Biochemist: A leucine on one strand of the target lies right against the binder's sheet in the starting model. The target is a Bet v I/Major latex protein domain-containing protein from Lactuca, possibly one domain of it, and its partner is a 94-residue minibinder.

The target sequence is: MGLCGKRVAQVDIKCNADVFLGLFRYRPNNLSKIAPDHILGCQLVEGEWGAIGSKVIWNYKIDGKLLSSKQVLEAADEKNKSITYTPLEGDAMLQIYKSLKAHIHFTENGENNFVTWTLEYEKINEDVPDPDALIDLAYKVTKVVELHLLK

The starting binder is: MDERVRRILREIARQAEEYLAKEEGLRLKISEENITVPYEEEREGKEPNIILFGWSYDEDGDLYEYALTVRREGEDSYTVIKAEAALLAKRRRQ

Computed backbone of the complex, before any changes:
């Protein structure tokens, strides 16, 4: 109800869970070489790669437009194979969302493995669009990364 | 912010506003205070481009995120060679 919303992309995937999540947690600076049409770079600005509380800048592309987001690695759960990034104060996203969390969760179920991206957010007002372009980006990057990792 | 850096960013902002108005028909009010951390785009065998990111409102109150590609011309001298903007939100109507 109200301004809170969620967007989910669930993607069937065949690559190794720890290798996939490790890219997004410990080596996100490699994503620009793997998925250059979508990720331009990731820069560490505080802390250490993969440490909870570390701060990074993502540079990415949606529909040919260059975008940037300052984020913190807010949570990581190695047992349950999930990580969470959220925008830092001053980021453009927080001009239109009171909050926005990006969760990546890898589910291993025998031969039926999948990655679930979840965007949980609260809009500043009802005129703010839902983040459909961002969840679509997550889907596209996931497929490119999978292809790379299966080589 | 150092006064030298402020003057450089103000000139970059001025050029970016002109570019967007001419090339995109978009009148953003770019403040040097909202230009964020530079990103250097790697170009094999070429001098890297500098890309500056930020967000700003246009004259109608619509919110945009922008990316400014700049080229260094000399000490304290930069030229905006490309400016792009993406609409983040329309101004709320009462």
């Amino acid at each position: 109800m109200g301004l809170c919303g969620k967007r989910v992309a669930q993607v069937d995937i065949k690559c190794n869970a720890d290798v996939f999540l490790g890219l997004f947690r410990y080596r996100p600076n490699n994503l620009s070489k793997i998925a250059p049409d979508h990720i331009l770079g990731c820069q560490l600005v505080e802390g250490e790669w993969g440490a909870i509380g570390s701060k990074v800048i993502w540079n990415y592309k949606i529909d040919g437009k260059l975008l940037s987001s300052k984020q913190v690695l807010e949570a990581a759960d190695e047992k349950n194979k999930s990580i969470t990034y959220t925008p830092l104060e001053g980021d453009a996203m927080l001009q239109i969302y009171k909050s926005l969390k990006a969760h990546i969760h890898f589910t291993e179920n025998g031969e039926n493995n999948f990655v679930t991206w979840t965007l949980e957010y609260e809009k500043i007002n009802e005129d703010v669009p839902d983040p459909d372009a961002l969840i679509d980006l997550a889907y596209k990057v996931t497929k490119v990364v999978e292809l790379h990792l299966l080589k | 912010m150092d006064e030298r850096v402020r003057r450089i960013l103000r000139e970059i902002a001025r050029q970016a506003e002109e570019y967007l108005a001419k090339e995109e028909g978009l009148r953003l009010k770019i403040s040097e205070e909202n230009i964020t951390v530079p990103y250097e785009e790697e170009r094999e065998g070429k001098e890297p481009n500098i890309i500056l990111f930020g967000w700003s409102y246009d004259e109608d109150g619509d919110l945009y995120e922008y990316a400014l590609t700049v080229r260094r011309e000399g000490e304290d001298s930069y030229t905006v060679i490309k400016a792009e903007a993406a609409l983040l939100a329309k101004r709320r109507r009462q």

Structural biologist: That leucine is target Leu66. Every structure and outcome here is a computed prediction, untested by experiment. Each substitution is made in the binder and judged against the current lead, initially the starting design.

Biochemist: Would you expect p.Ala67Tyr, on the third strand, to help the binder engage the target?

Structural biologist: No, it is predicted to hinder engagement. Binder Ala67 rests against target Leu66, and with tyrosine there is no reliable pose. The ring probably needs more room than this spot offers.

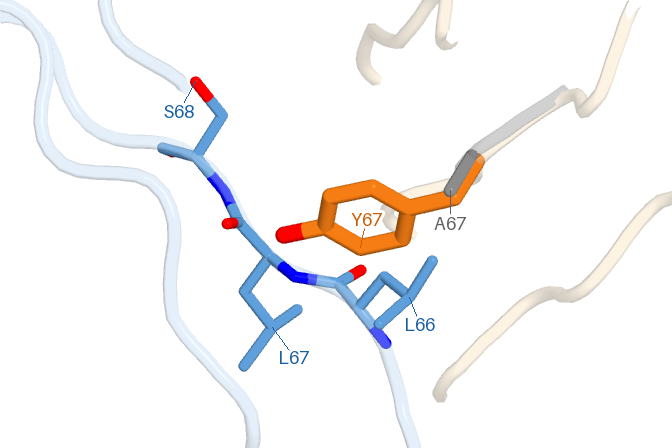
Binder p.Ala67Tyr is laid onto the earlier pose, with the old side chain gray, the new one orange, and target Leu66, Leu67 and Ser68 blue. In every panel, a dashed line is a polar contact in that particular model; the text follows the consensus of the predictions, so the two can differ.

Biochemist: Is binding gained or reduced with p.Phe53Asn, on the second strand?

Structural biologist: Reduced, by prediction. Binder Phe53 lies across target Leu66, Leu67 and Ser68, whereas the asparagine variant cannot be placed with confidence. A small polar amide is presumably a poor partner for those leucines.

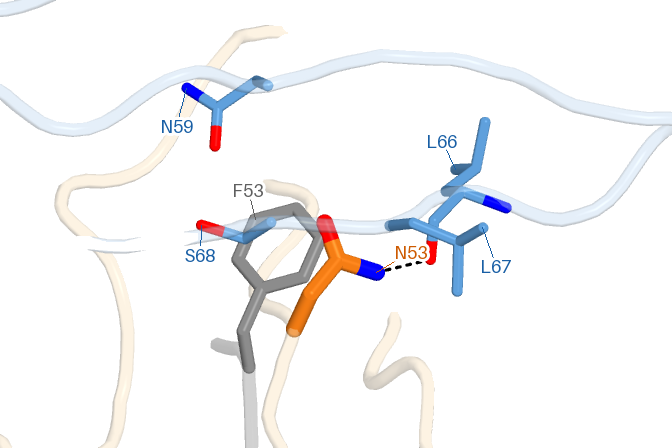
Binder p.Phe53Asn is shown with target Asn59, Leu66, Leu67 and Ser68.

Biochemist: What does p.Ala67Leu do to complex formation?

Structural biologist: Complex formation is predicted to be disfavoured. The alanine's contact with target Leu66 again gives way to an uncertain pose. Since leucine and tyrosine both fare worse, size is the likely problem.

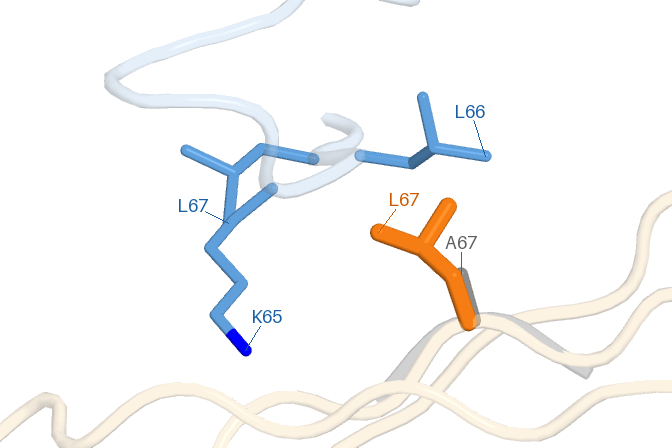
Binder p.Ala67Leu is laid onto the earlier pose beside target Lys65, Leu66 and Leu67.

Biochemist: A colleague guesses that p.Arg93Lys binds more poorly than the current lead. Is that so?

Structural biologist: No, predicted binding is comparable. Binder Arg93, in the terminal loop, only grazes target Asp127, and lysine makes no lasting contact. There seems little to lose, and the arginine stays.

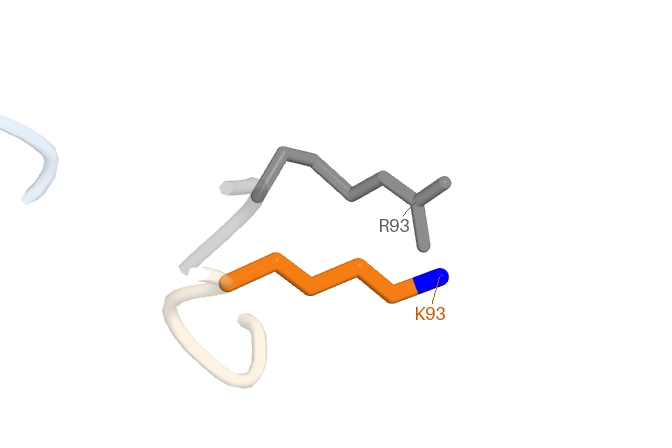
Binder p.Arg93Lys is shown with no target residue near enough to draw.

Biochemist: Does p.Tyr39Ile, on the first strand, bring stronger binding?

Structural biologist: No, modelled binding roughly matches the current lead, which stays. Binder Tyr39 touches target Leu40 and Asn59 and hydrogen-bonds to the Leu40 backbone. Isoleucine loses that bond and touches target Gln43 and Asn59, while binder Arg92 picks up target Asp127. The bond appears replaceable.

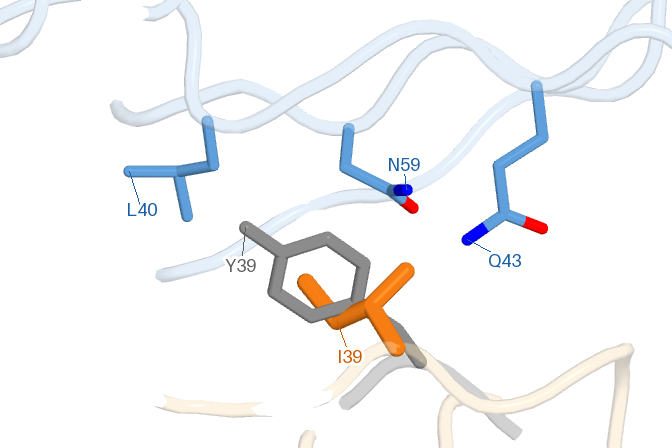
Binder p.Tyr39Ile is shown with target Leu40, Gln43 and Asn59.

Biochemist: If the current lead acquires p.Ala86Gly, on the fourth strand, which way does binding move?

Structural biologist: Downward, the prediction says. Binder Ala86 sits against target Lys65, and the glycine variant has no dependable pose. Losing the methyl group may both remove that contact and loosen the strand.

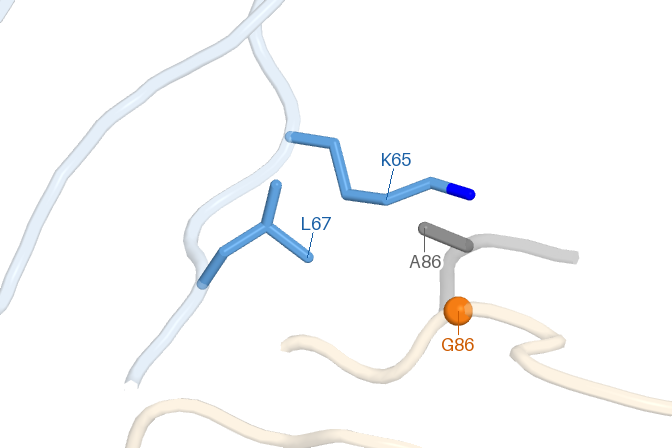
Binder p.Ala86Gly is shown with target Lys65 and Leu67.

Biochemist: Would you expect p.Arg92Tyr, in the terminal loop, to help engagement?

Structural biologist: No, it is expected to hinder it. Binder Arg92 leans on target Asn125, but with tyrosine the complex is no longer confidently placed. A rigid ring may fit badly here, though the contacts cannot confirm that.

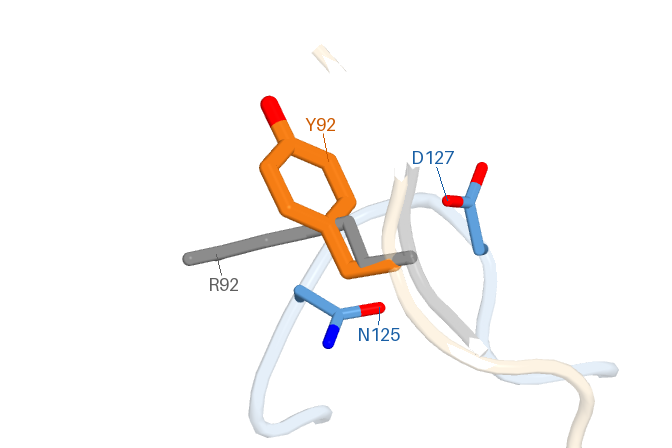
Binder p.Arg92Tyr is shown with target Asn125 and Asp127.

Biochemist: Is binding gained or reduced with p.Glu84Asn, on the fourth strand?

Structural biologist: Gained, by a large predicted margin, and this becomes the current lead. Binder Glu84 only brushes target Gly64, Lys65 and Leu66. Asparagine settles against Lys65 and hydrogen-bonds to the Leu66 backbone. A shorter, neutral amide that can both donate and accept hydrogen bonds plausibly suits exposed backbone better than a carboxylate does.

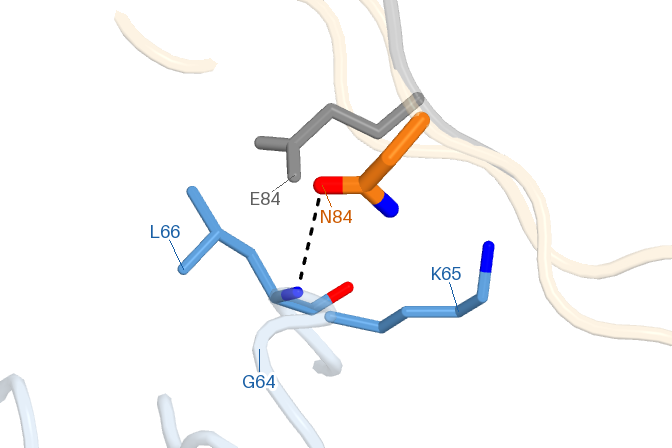
Binder p.Glu84Asn is shown with target Gly64, Lys65 and Leu66.

Biochemist: How does p.Ala85Ile, next door, affect complex formation?

Structural biologist: Complex formation is predicted to be favoured, and the substitution is kept. Either residue makes the same backbone hydrogen bond to target Lys65, so the contact changes lie elsewhere. Binder Asn84 gains a bond to the target Gly64 backbone and shifts its packing from Lys65 to Leu66, and binder Tyr57 gains a bond to target Gln95. Binder Ile51 leaves target Leu66, and binder Glu65 leaves target Ala92. Isoleucine favours strands, so it may help by firming up the sheet.

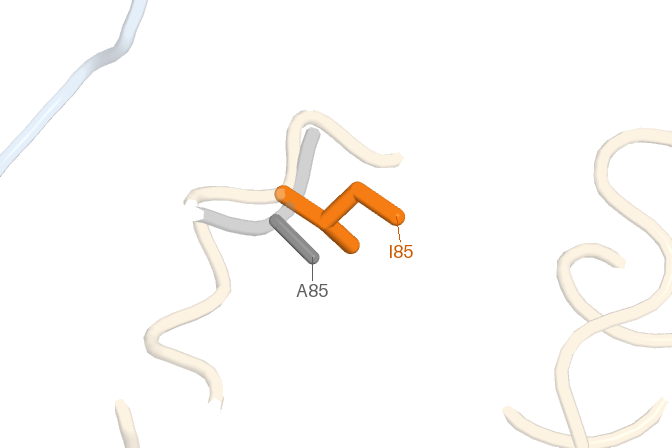
Binder p.Ala85Ile is shown with no target residue near enough to draw.

Biochemist: My colleague's guess for p.Ile51Ala, on the second strand, is poorer binding. Does it hold?

Structural biologist: Yes, predicted binding is far poorer, although neither residue steadily touches the target. Binder Val37 loses target Ile57 and binder Tyr39 loses its bond to target Leu40, while binder Thr36 picks up target Ile57 and Lys70. Direct contacts don't explain this. The isoleucine may support the binder's own structure.

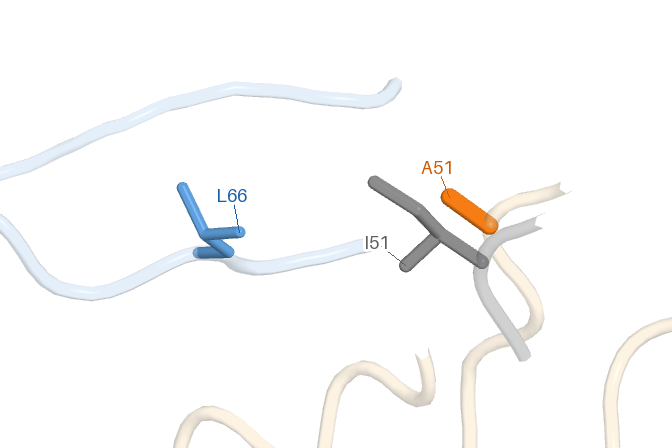
Binder p.Ile51Ala is shown with target Leu66.

Biochemist: Does p.Glu65Gln, on the third strand, bring stronger binding?

Structural biologist: Yes, stronger binding is predicted, so it joins the current lead. Glutamine keeps the glutamate's contact with target Leu67 and its bond to the Ser68 backbone, and adds packing against Ser68. Binder Tyr39 also trades target Asn59 for Gln43. A neutral amide is probably easier than a charge to bury beside a leucine.

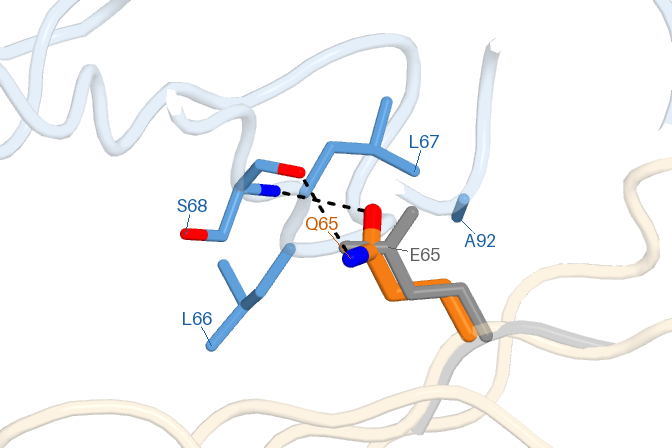
Binder p.Glu65Gln is shown with target Leu66, Leu67, Ser68 and Ala92.

Biochemist: Suppose the current lead acquires p.Tyr57Phe, on the second strand. Where does binding go?

Structural biologist: Probably nowhere, as the prediction stays flat, and tyrosine remains. Removing the hydroxyl reduces a hydrogen bond with target Gln95 to a glancing touch. Binder Ala89 gains target Ile96, and binder Arg92 moves from target Asn125 to Asp127. Either the bond matters little or those shifts compensate.

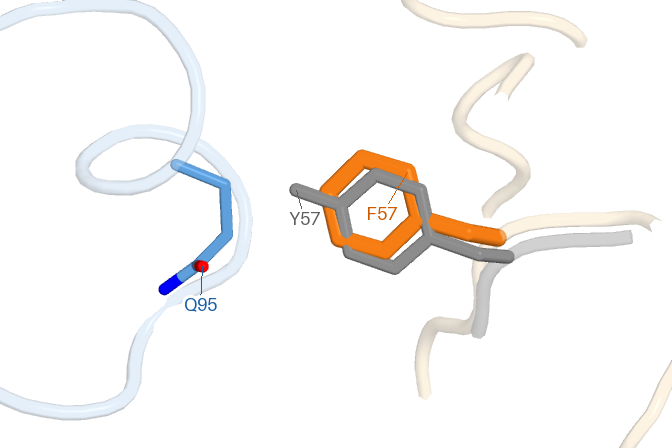
Binder p.Tyr57Phe is shown with target Gln95.

Biochemist: Would you expect p.Phe53Gly to help engagement?

Structural biologist: No, it is predicted to hinder it severely. Binder Phe53 now covers target Asn59, Leu66, Leu67 and Ser68, and with glycine no trustworthy pose emerges. Deleting the ring probably hollows out the middle of the interface.

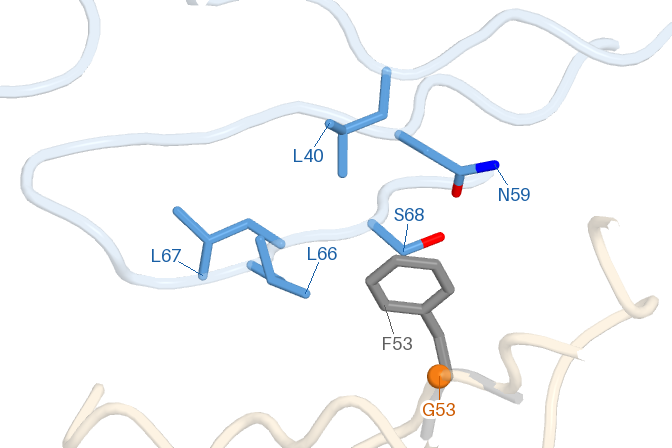
Binder p.Phe53Gly is laid onto the earlier pose beside target Leu40, Asn59, Leu66, Leu67 and Ser68.

Biochemist: Is binding gained or reduced with p.Phe53Leu?

Structural biologist: Greatly reduced, in the prediction. Leucine keeps target Ser68 and reaches Ile57, but gives up Asn59, Leu66 and Leu67. Binder Tyr39 regains target Asn59, yet hydrogen bonds to target Leu40, Gln43 and Gly64 disappear. Hydrophobicity alone seems insufficient, and the broad ring may seat the surrounding interface too.

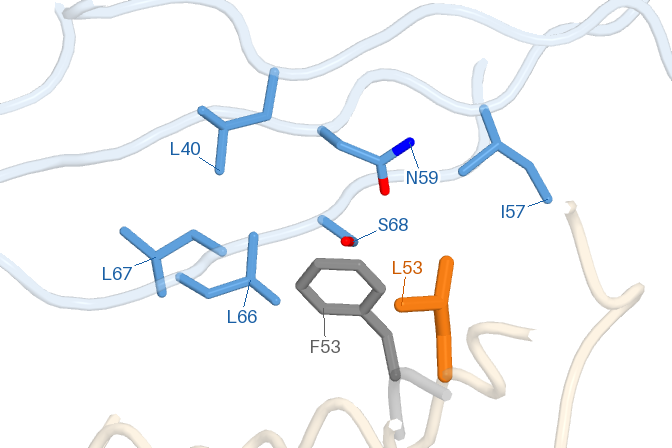
Binder p.Phe53Leu is shown with target Leu40, Ile57, Asn59, Leu66, Leu67 and Ser68.

Biochemist: What is the forecast for complex formation with p.Tyr39Phe?

Structural biologist: It is predicted to be favoured, and the substitution carries forward. The bond to the target Leu40 backbone goes, but the ring keeps Leu40 and Gln43 and adds Gly41 and Asn59. As in the isoleucine trial, that bond looks dispensable. Without its hydroxyl, the ring may be freer to lie across this patch.

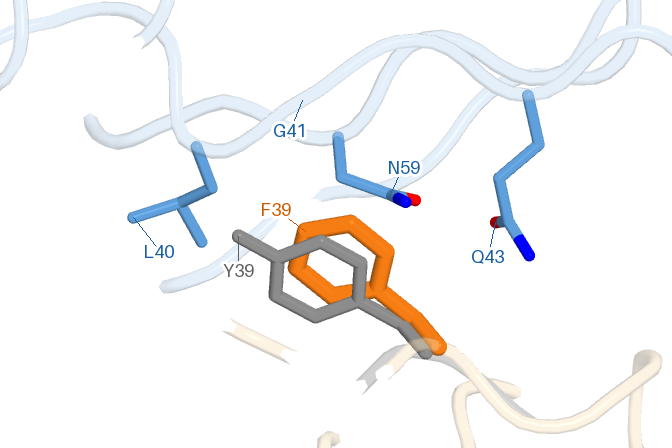
Binder p.Tyr39Phe is shown with target Leu40, Gly41, Gln43 and Asn59.

Biochemist: Does p.Ala89His, on the fourth strand, bind more poorly, as my colleague supposes?

Structural biologist: No, computed binding is comparable, so alanine stays. Binder Ala89 scarcely reaches target Ile96, whereas histidine meets Ile96, Asp127 and Val128. Binder Arg92 meanwhile loses target Asn125. Touching more of the target here brings no evident net benefit.

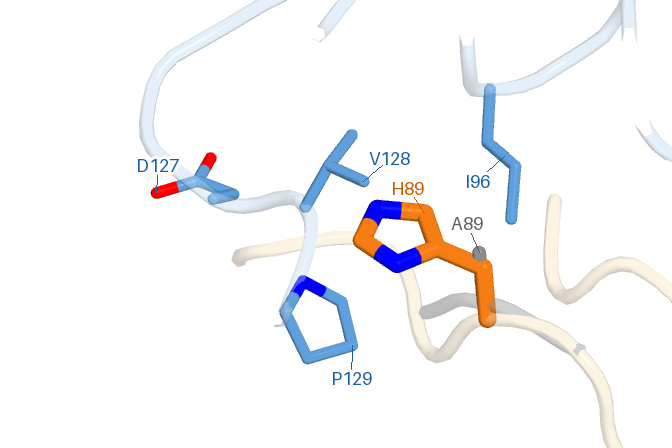
Binder p.Ala89His is shown with target Ile96, Asp127, Val128 and Pro129.

Biochemist: Does p.Gln65Tyr give stronger binding than the current lead?

Structural biologist: No, predicted binding weakens sharply. Tyrosine retains target Leu67 and the bond to the Ser68 backbone, but packs against target Ala92 in place of Ser68. Binder Leu88 gains target Ala92 and Ile96. These contacts don't account for so large a drop, though the ring may crowd the site.

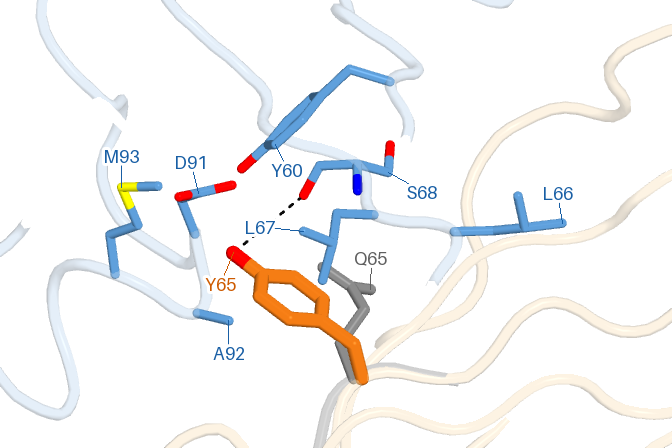
Binder p.Gln65Tyr is shown with target Tyr60, Leu66, Leu67, Ser68, Asp91, Ala92 and Met93.

Biochemist: If the current lead takes on p.Arg92Thr, which way does binding move?

Structural biologist: It is predicted to stay about level, and arginine is retained. Both side chains touch target Asn125. The positive charge therefore seems unnecessary, which suggests that the earlier tyrosine suffers from its bulk or shape.

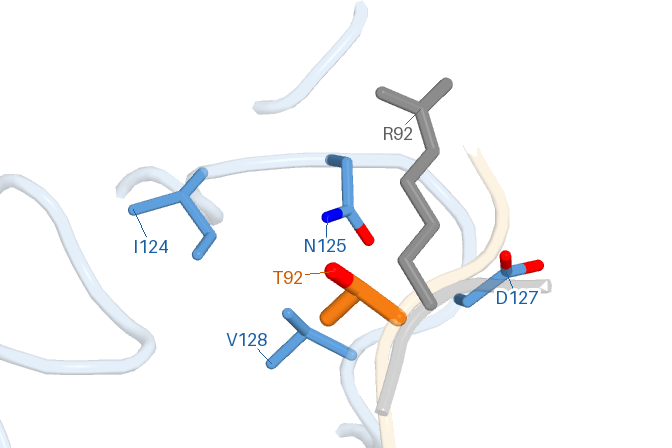
Binder p.Arg92Thr is shown with target Ile124, Asn125, Asp127 and Val128.

Biochemist: Which design comes out best overall?

Structural biologist: The one carrying p.Glu84Asn, p.Ala85Ile, p.Glu65Gln and p.Tyr39Phe. It is predicted to bind far better than the start, with a confidently modelled interface.

Its sequence is: MDERVRRILREIARQAEEYLAKEEGLRLKISEENITVPFEEEREGKEPNIILFGWSYDEDGDLYQYALTVRREGEDSYTVIKANIALLAKRRRQ

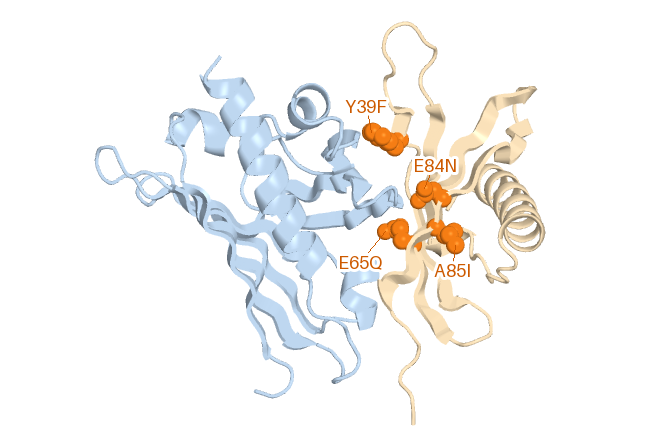
The whole final complex is shown with the target pale blue, the binder pale orange, and side chains that differ from the start as orange spheres.

Biochemist: So what does this target want from a binder?

Structural biologist: The predictions favour a sheet fitted closely to the target stretch from Gly64 to Ser68. At its centre they want phenylalanine at binder position 53, over target Leu66 and Leu67, with another at binder position 39 covering target Leu40, Gly41, Gln43 and Asn59. Where the target offers backbone, they prefer neutral amides to glutamate: binder Asn84 for target Gly64 and Leu66, and binder Gln65 for target Ser68.

They also favour alanine at binder positions 67 and 86, and isoleucine at 51 and 85, probably for structural support. Binder Trp55 and Leu63 meet the target helix around Gln95, but no trial tests them. The binder tolerates the substitutions tried at 57, 89 and 93, and threonine at 92, without predicted gain. What to avoid in the binder is bulk at 67, tyrosine at 65 or 92, glycine at 86, alanine at 51, and loss of the ring at 53.